# Binding the acidic face of a HAD family hydrolase

How does a small protein grip a surface crowded with carboxylates? These groups are costly to pull out of water, so a binder must offer them charges or hydrogen bonds while covering the nonpolar side chains in between. That is the problem posed by this site on a HAD family hydrolase from Halobacteria.

Target sequence: MTTAVYFDLDGTLCTYAVPFADLFEATVSPYGESTDAAYETYVDRLLEALERCEADPYREAFEAVAAVTRLDAAPETLAREYRERELEATTAPAAATRTVERVAETRPTGILTNGDGRQQRAKVERHGFDESVDEVVVSSDVGAWKPDRRIFDAAMERLPADEYVFVGDDYEADIVGAHDAGFRTVYVTRADDFGGDESAAAADAVVSSVESLLDPDSLPEPVRTPFESSSR

Starting minibinder, 76 residues: MKPVYLNEKQLKKLAKLFGFPSLEKRPLKPAKVTFNSEKEKLELHVRLKSGMKSDYSKTVTEEEAREIMETAEKLR

This is the structural model for those sequences.
């Protein structure tokens, strides 16, 4: 019996060291005034373009900014520079990298992430996850966004196995989405993030970091076996 | 100032009271509201229902931030 493990990326394996507003300001300020309204326009357009799986969501966002503020750079230039700054701002704890490496040594392993295909793969490469995992599935490449069943189906197609475990930090997109698609689920969360939380009924395990997977005796039975070192 | 954690309903009440128009219209998950005194910015650290993380910010005085943060605490 083969169990595959899929990890979410943002919030699970890596985080951002710098607020997104600071990345925007640093990108825009050499070329004009960085205003609250310009940043709000940027965020709204970027998220819309990403959710629609558009081919160049960062450029679309900076085209919208150009309509509401004067900048002495083309949207393509701003988009490229912002993407570079965003990528440089990502950090992956050594524990996350080691966890993925150890899991991938014994079983099929992938990353399943919402976002832009180019940008998400660049994050994976920057932190060396591409050297460990067998598959990277990104919503923009599939045309479907977590928690849509279709992206989980695509992930299972790319990495055939008898059973699947999903490890993620977003209850609705990751945990409920994966659960409804037939995955067993590991919910990565800190109590503080939700103000002393409610039930996580769709989660088979709740852990405070991905590093907990390296101590499989601490995991409940439905999700323990894939993380045991004796697995082949 | 101490961060305040708000759910979607509470965030949208705050946004309506203090003028965060894009937050009023977007489906959001619980968020963290902080004040960055060095930059004089109120920062809303949000997640979309898709799981993506983002932040919103608004330039405010410390006095305005105190009023907003006190209101946010009362909405909890």

All structures and binding effects here are computed rather than measured, and may be mistaken. Each trial makes one or more replacements in the reference, meaning the best binder so far, and only a predicted improvement is carried forward.

## Trial 1

What is the expected affinity change for the S57D variant? A decrease. Adding a carboxylate to strand 4 might repel this acidic target, but neither version has a reliable bound structure, so that remains a guess.

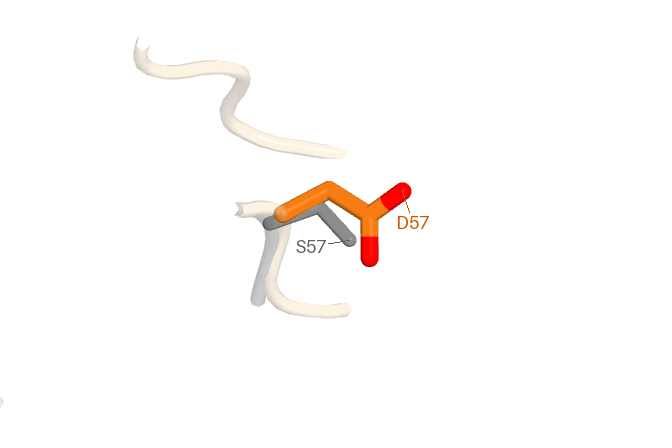
S57D, with the old binder laid onto the new pose, the old side chain gray and the new one orange; target residues, blue elsewhere, are too distant to draw. Throughout, dashed lines are the polar contacts of just the one model drawn; a bond that most other predictions lack is treated as absent in the text.

## Trial 2

Is S22V+K41N a predicted upgrade? No, a downgrade. Helix 2 loses a hydroxyl and strand 3 a positive charge, both plausible partners for carboxylates. The binder's placement is still uncertain, and neither replacement can be singled out.

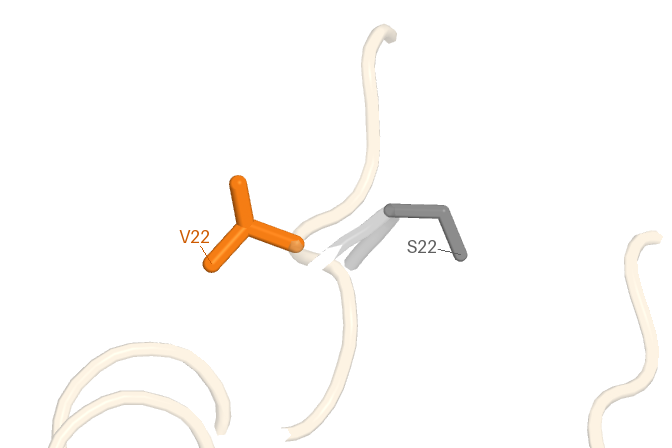
S22V, with the old binder laid onto the new pose and no target residue near enough to draw.

## Trial 3

Is the E43Y variant predicted to bind the target more strongly? Yes, it appears to bind far more strongly, and it becomes the reference. The binder now has a credible pose, in which Y43 on strand 3 lies against target P19, A21 and D22 and hydrogen-bonds to D22. The replacement probably both relieves repulsion and supplies a broad ring to bury.

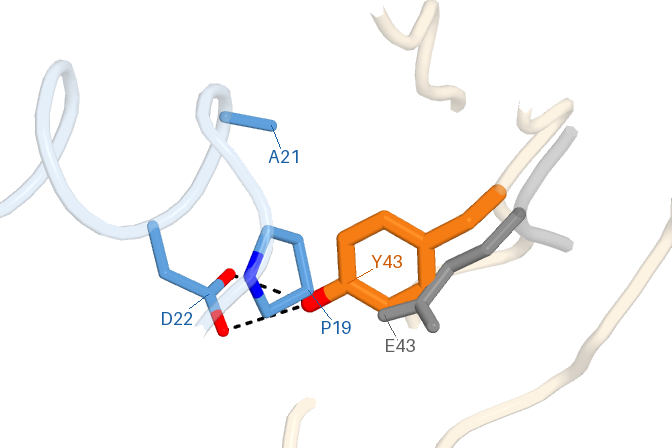
E43Y with target P19, A21 and D22.

## Trial 4

Can the K32V variant out-bind the reference in the model? No, it ties. Lysine and valine at this strand 2 position both rest against target F194, suggesting that either offers enough hydrocarbon. Binder R47 loses its salt bridge to target D193 at no evident net cost.

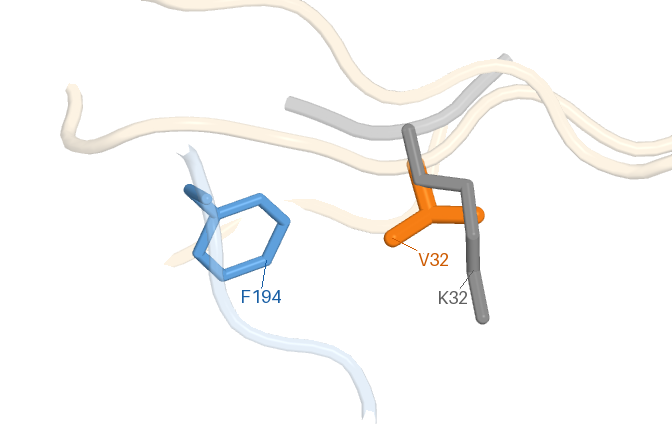
K32V with target F194.

## Trial 5

What affinity change is expected from V46K? A large decrease. Neither residue at this strand 3 position keeps steady contact with the target, yet the pose shifts. Binder R47 loses its salt bridges to target D170 and D193, and binder K29 leaves target E172, although binder H45 gains contact with target P19. Valine may support the binder's own fold in a way that charged lysine cannot.

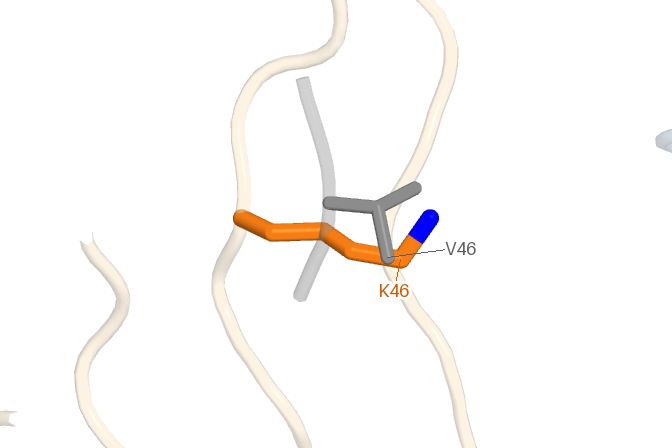
V46K, with no target residue near enough to draw.

## Trial 6

Is P30I+S57A an upgrade in the model? Yes, an upgrade, and both replacements join E43Y in the reference. On strand 2, P30 only grazes target F194, whereas I30 sits firmly against it. On strand 4, S57 brushes target A21, D36 and Y39, whereas A57 settles onto Y39.

Better nonpolar contact with the two rings seems to outweigh two losses: binder S50 leaves target W145, and binder Y56 gives up its hydrogen bond to target D44. The credit cannot be divided between the replacements.

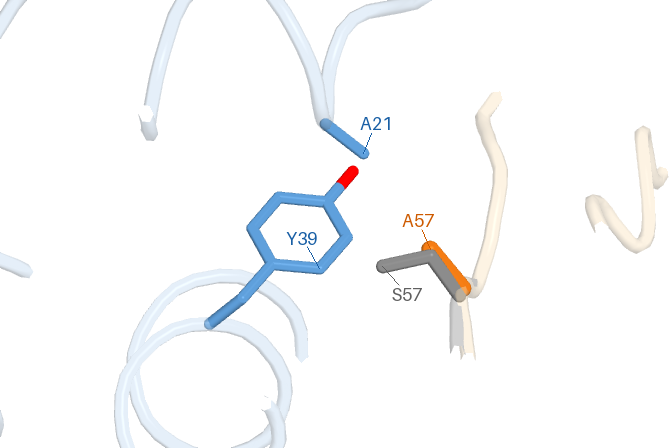
S57A with target A21 and Y39.

## Trial 7

Is the M52I variant predicted to bind more strongly? No, it appears comparable. Flexible M52 on strand 4 spans target L47, L50 and W145, while the shorter, branched isoleucine retains only W145. Binder P21 also leaves target E40. New hydrogen bonds from binder S22 and Y56 to target D44 may compensate.

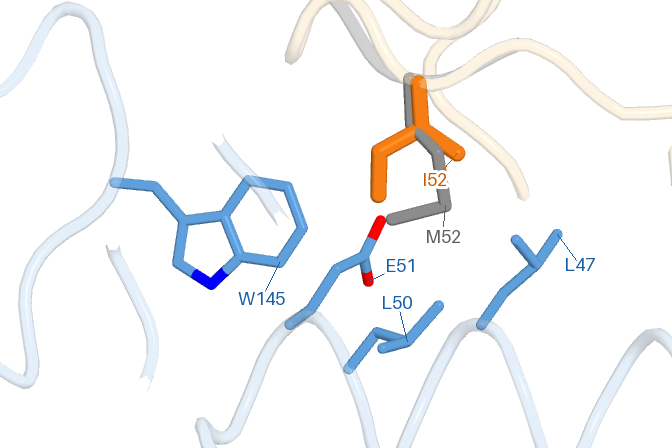
M52I with target L47, L50, E51 and W145.

## Trial 8

Can the D55V variant out-bind the reference? No, it is predicted to fall short. D55 on strand 4 nestles against target P19 and F20, hydrogen-bonding to the backbone of target F20 and A21 and to target Y39. Valine keeps only the F20 contact and a backbone hydrogen bond to Y39.

Binder S22 and Y56 gain bonds to target D44, while binder S50 loses its backbone bond to target N114. Even on an acidic surface, a carboxylate apparently pays when hydrogen-bond donors surround it.

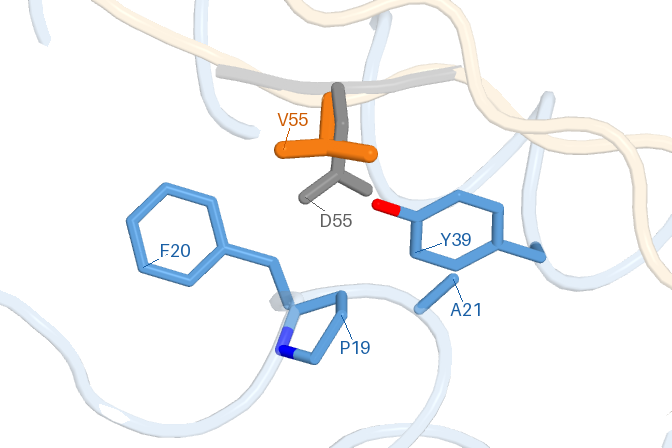
D55V with target P19, F20, A21 and Y39.

## Trial 9

What is the expected affinity change for K25G+D55G? A decrease. Position 25 on helix 2 has no lasting target contact before or after. G55 retains the backbone bond to target Y39 but loses the rest of aspartate's network. That is a likely cause, though glycine could also loosen helix 2.

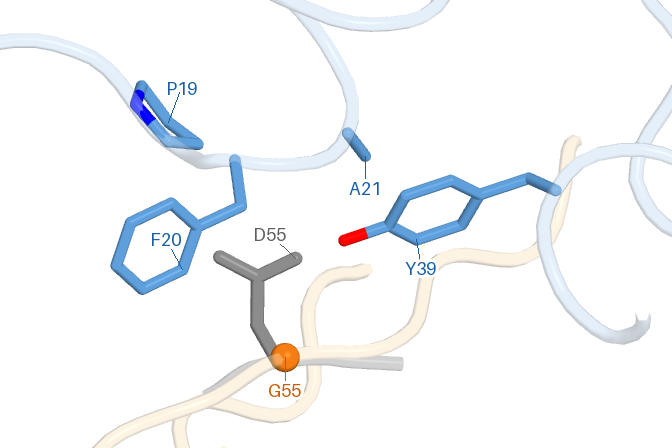
D55G with target P19, F20, A21 and Y39.

## Trial 10

Is L48T a predicted upgrade? No, more of a sidegrade. L48 on strand 3 leans on target L47, while the smaller, more polar threonine only skims target L47 and E51. This hydrophobic contact seems to contribute little.

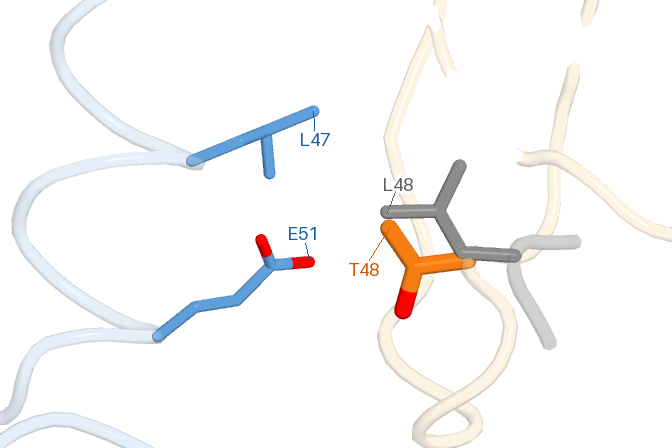
L48T with target L47 and E51.

## Trial 11

Is the S22N variant predicted to bind more tightly? No, it looks comparable. S22 on helix 2 touches target E40 and hydrogen-bonds to it through both backbone and side chain. Asparagine touches target E40 and D44 and bonds to D44 instead, while binder P21 loses contact with E40. Trading one carboxylate partner for another appears roughly even.

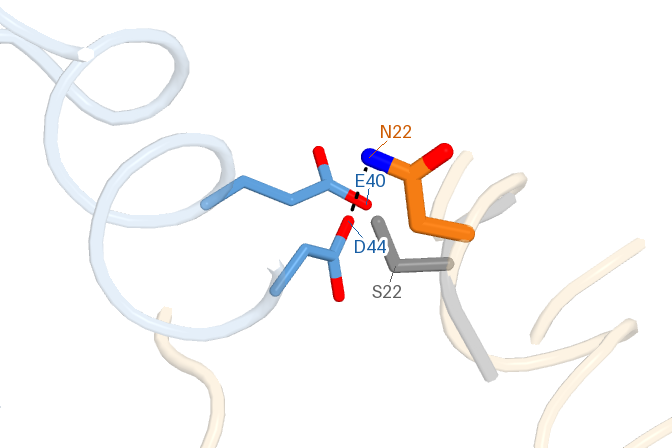
S22N with target E40 and D44.

## Trial 12

Can M52I+A57V out-bind the reference? No, it falls short in the prediction. On strand 4, I52 keeps target W145 but loses L47 and L50, while V57 touches target A21 as well as Y39. Binder S50 gains contact with target W145, binder Y56 bonds to target D44, and binder P21 leaves target E40.

Since M52I alone ties, suspicion falls on A57V or the combination. Valine may crowd a space that suits alanine, but the contacts do not establish this.

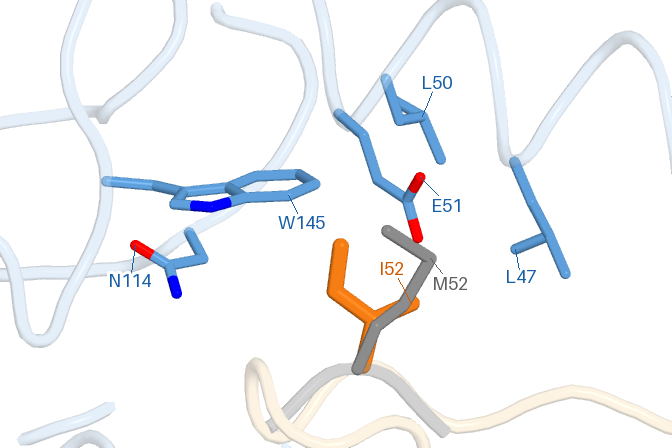
M52I with target L47, L50, E51, N114 and W145.

## Trial 13

What affinity change is expected from K58L? None to speak of. Both side chains at this strand 4 position scarcely reach target D36, so the lysine's charge probably matters little. Binder K41 switches its salt bridge from target E25 to D36, and binder Y56 gains a hydrogen bond to target D44.

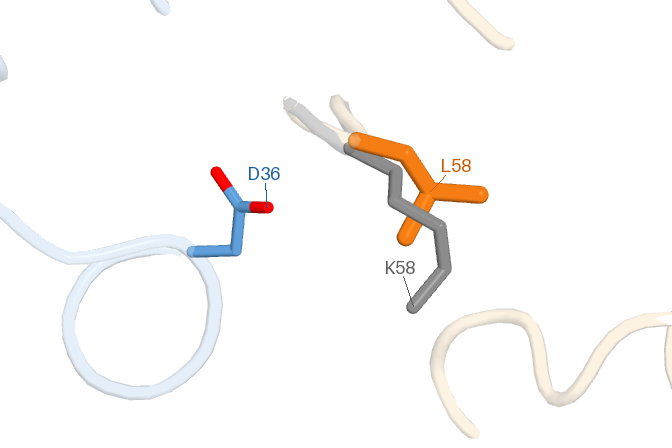
K58L with target D36.

## Trial 14

Is P21V+S50D an upgrade in the model? No, a downgrade. On helix 2, valine loosens proline's contact with target E40, and neighboring binder S22 loses a hydrogen bond to that glutamate. In a loop, S50's backbone bond to target N114 disappears, and D50 touches target W145 with its charge near target E51. Repulsion is a plausible cause, but either replacement could be responsible.

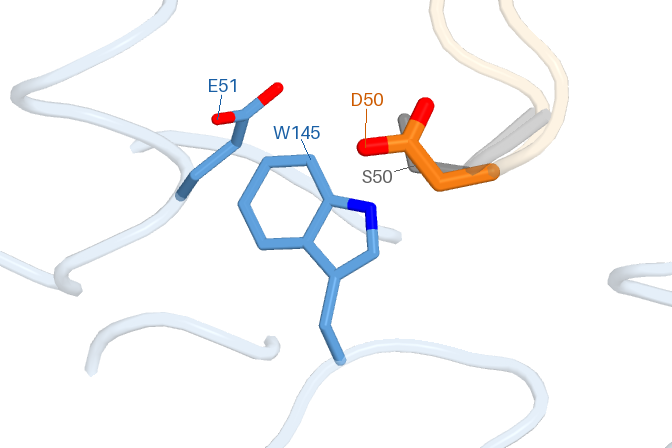
S50D with target E51 and W145.

## Trial 15

Is the R47K variant predicted to bind more strongly? No, it appears comparable. R47 on strand 3 forms salt bridges with target D169, D170 and D193 and lies against target F194. Lysine keeps D170 and F194. Elsewhere, binder Y56 bonds to target D44 and binder P21 leaves target E40. A positive charge on a long stem may be enough here.

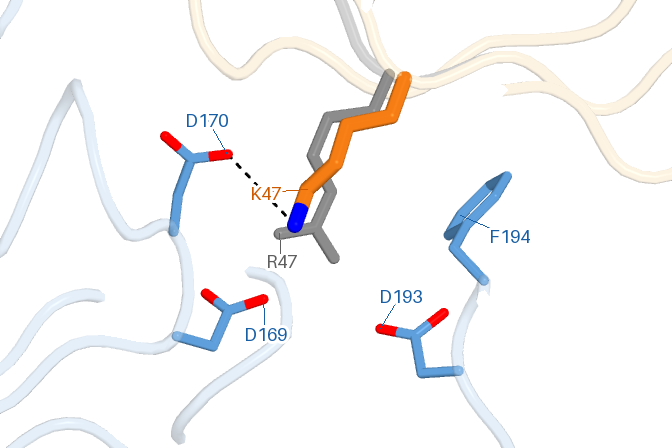
R47K with target D169, D170, D193 and F194.

## Trial 16

Can the K58Y variant out-bind the reference? Yes, the prediction is that it can, and the replacement is kept. Where lysine hardly reaches target D36 from strand 4, tyrosine lies against target E40 and hydrogen-bonds to it. Binder S22 and Y56 gain bonds to target D44, while binder R26 loses its bond to that residue's backbone. Leucine only ties here, so the ring's reach and hydroxyl probably matter more than hydrophobicity alone.

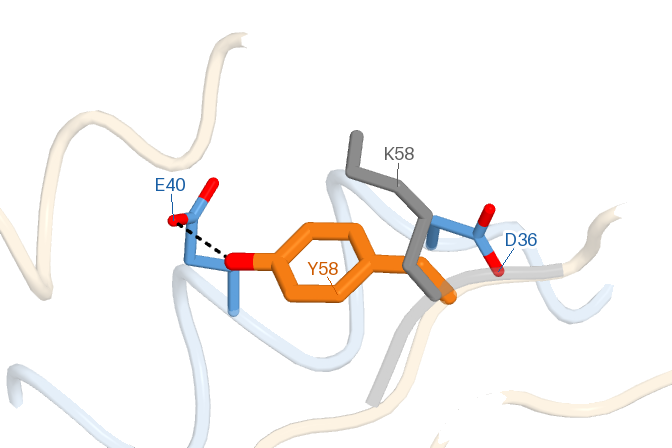
K58Y with target D36 and E40.

## What does this target want from a binder?

The best design carries P30I+E43Y+S57A+K58Y. It has a confidently modelled interface and is predicted to bind far better than the start.

Final sequence: MKPVYLNEKQLKKLAKLFGFPSLEKRPLKIAKVTFNSEKEKLYLHVRLKSGMKSDYAYTVTEEEAREIMETAEKLR

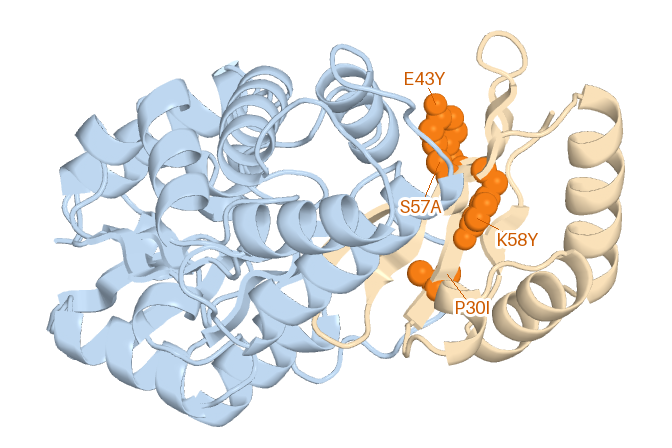
The final complex, with the target pale blue, the binder pale orange and side chains that differ from the start as orange spheres.

The predictions favor side chains that meet carboxylates with both surface and a hydrogen bond: tyrosine at binder position 43 for target D22, and at 58 for target E40. They also favor the nonpolar pair of binder I30 and A57 against target F194 and Y39.

Strands 3 and 4 carry much of the modelled interface. Binder position 55 prefers aspartate to bond with the backbone of target F20 and A21, while 47 meets the target's aspartate cluster about equally well with arginine or lysine. Binder positions 32, 48 and 52 tolerate the single replacements tried, and 22 accepts another small polar residue.

The predictions argue against glutamate at binder position 43, lysine in place of V46, and stripping D55 of its hydrogen bonds. More tentatively, they discourage aspartate at 50 and either aspartate or valine at 57. Negative charge appears welcome where the target offers donors to receive it, and risky beside the target's own carboxylates.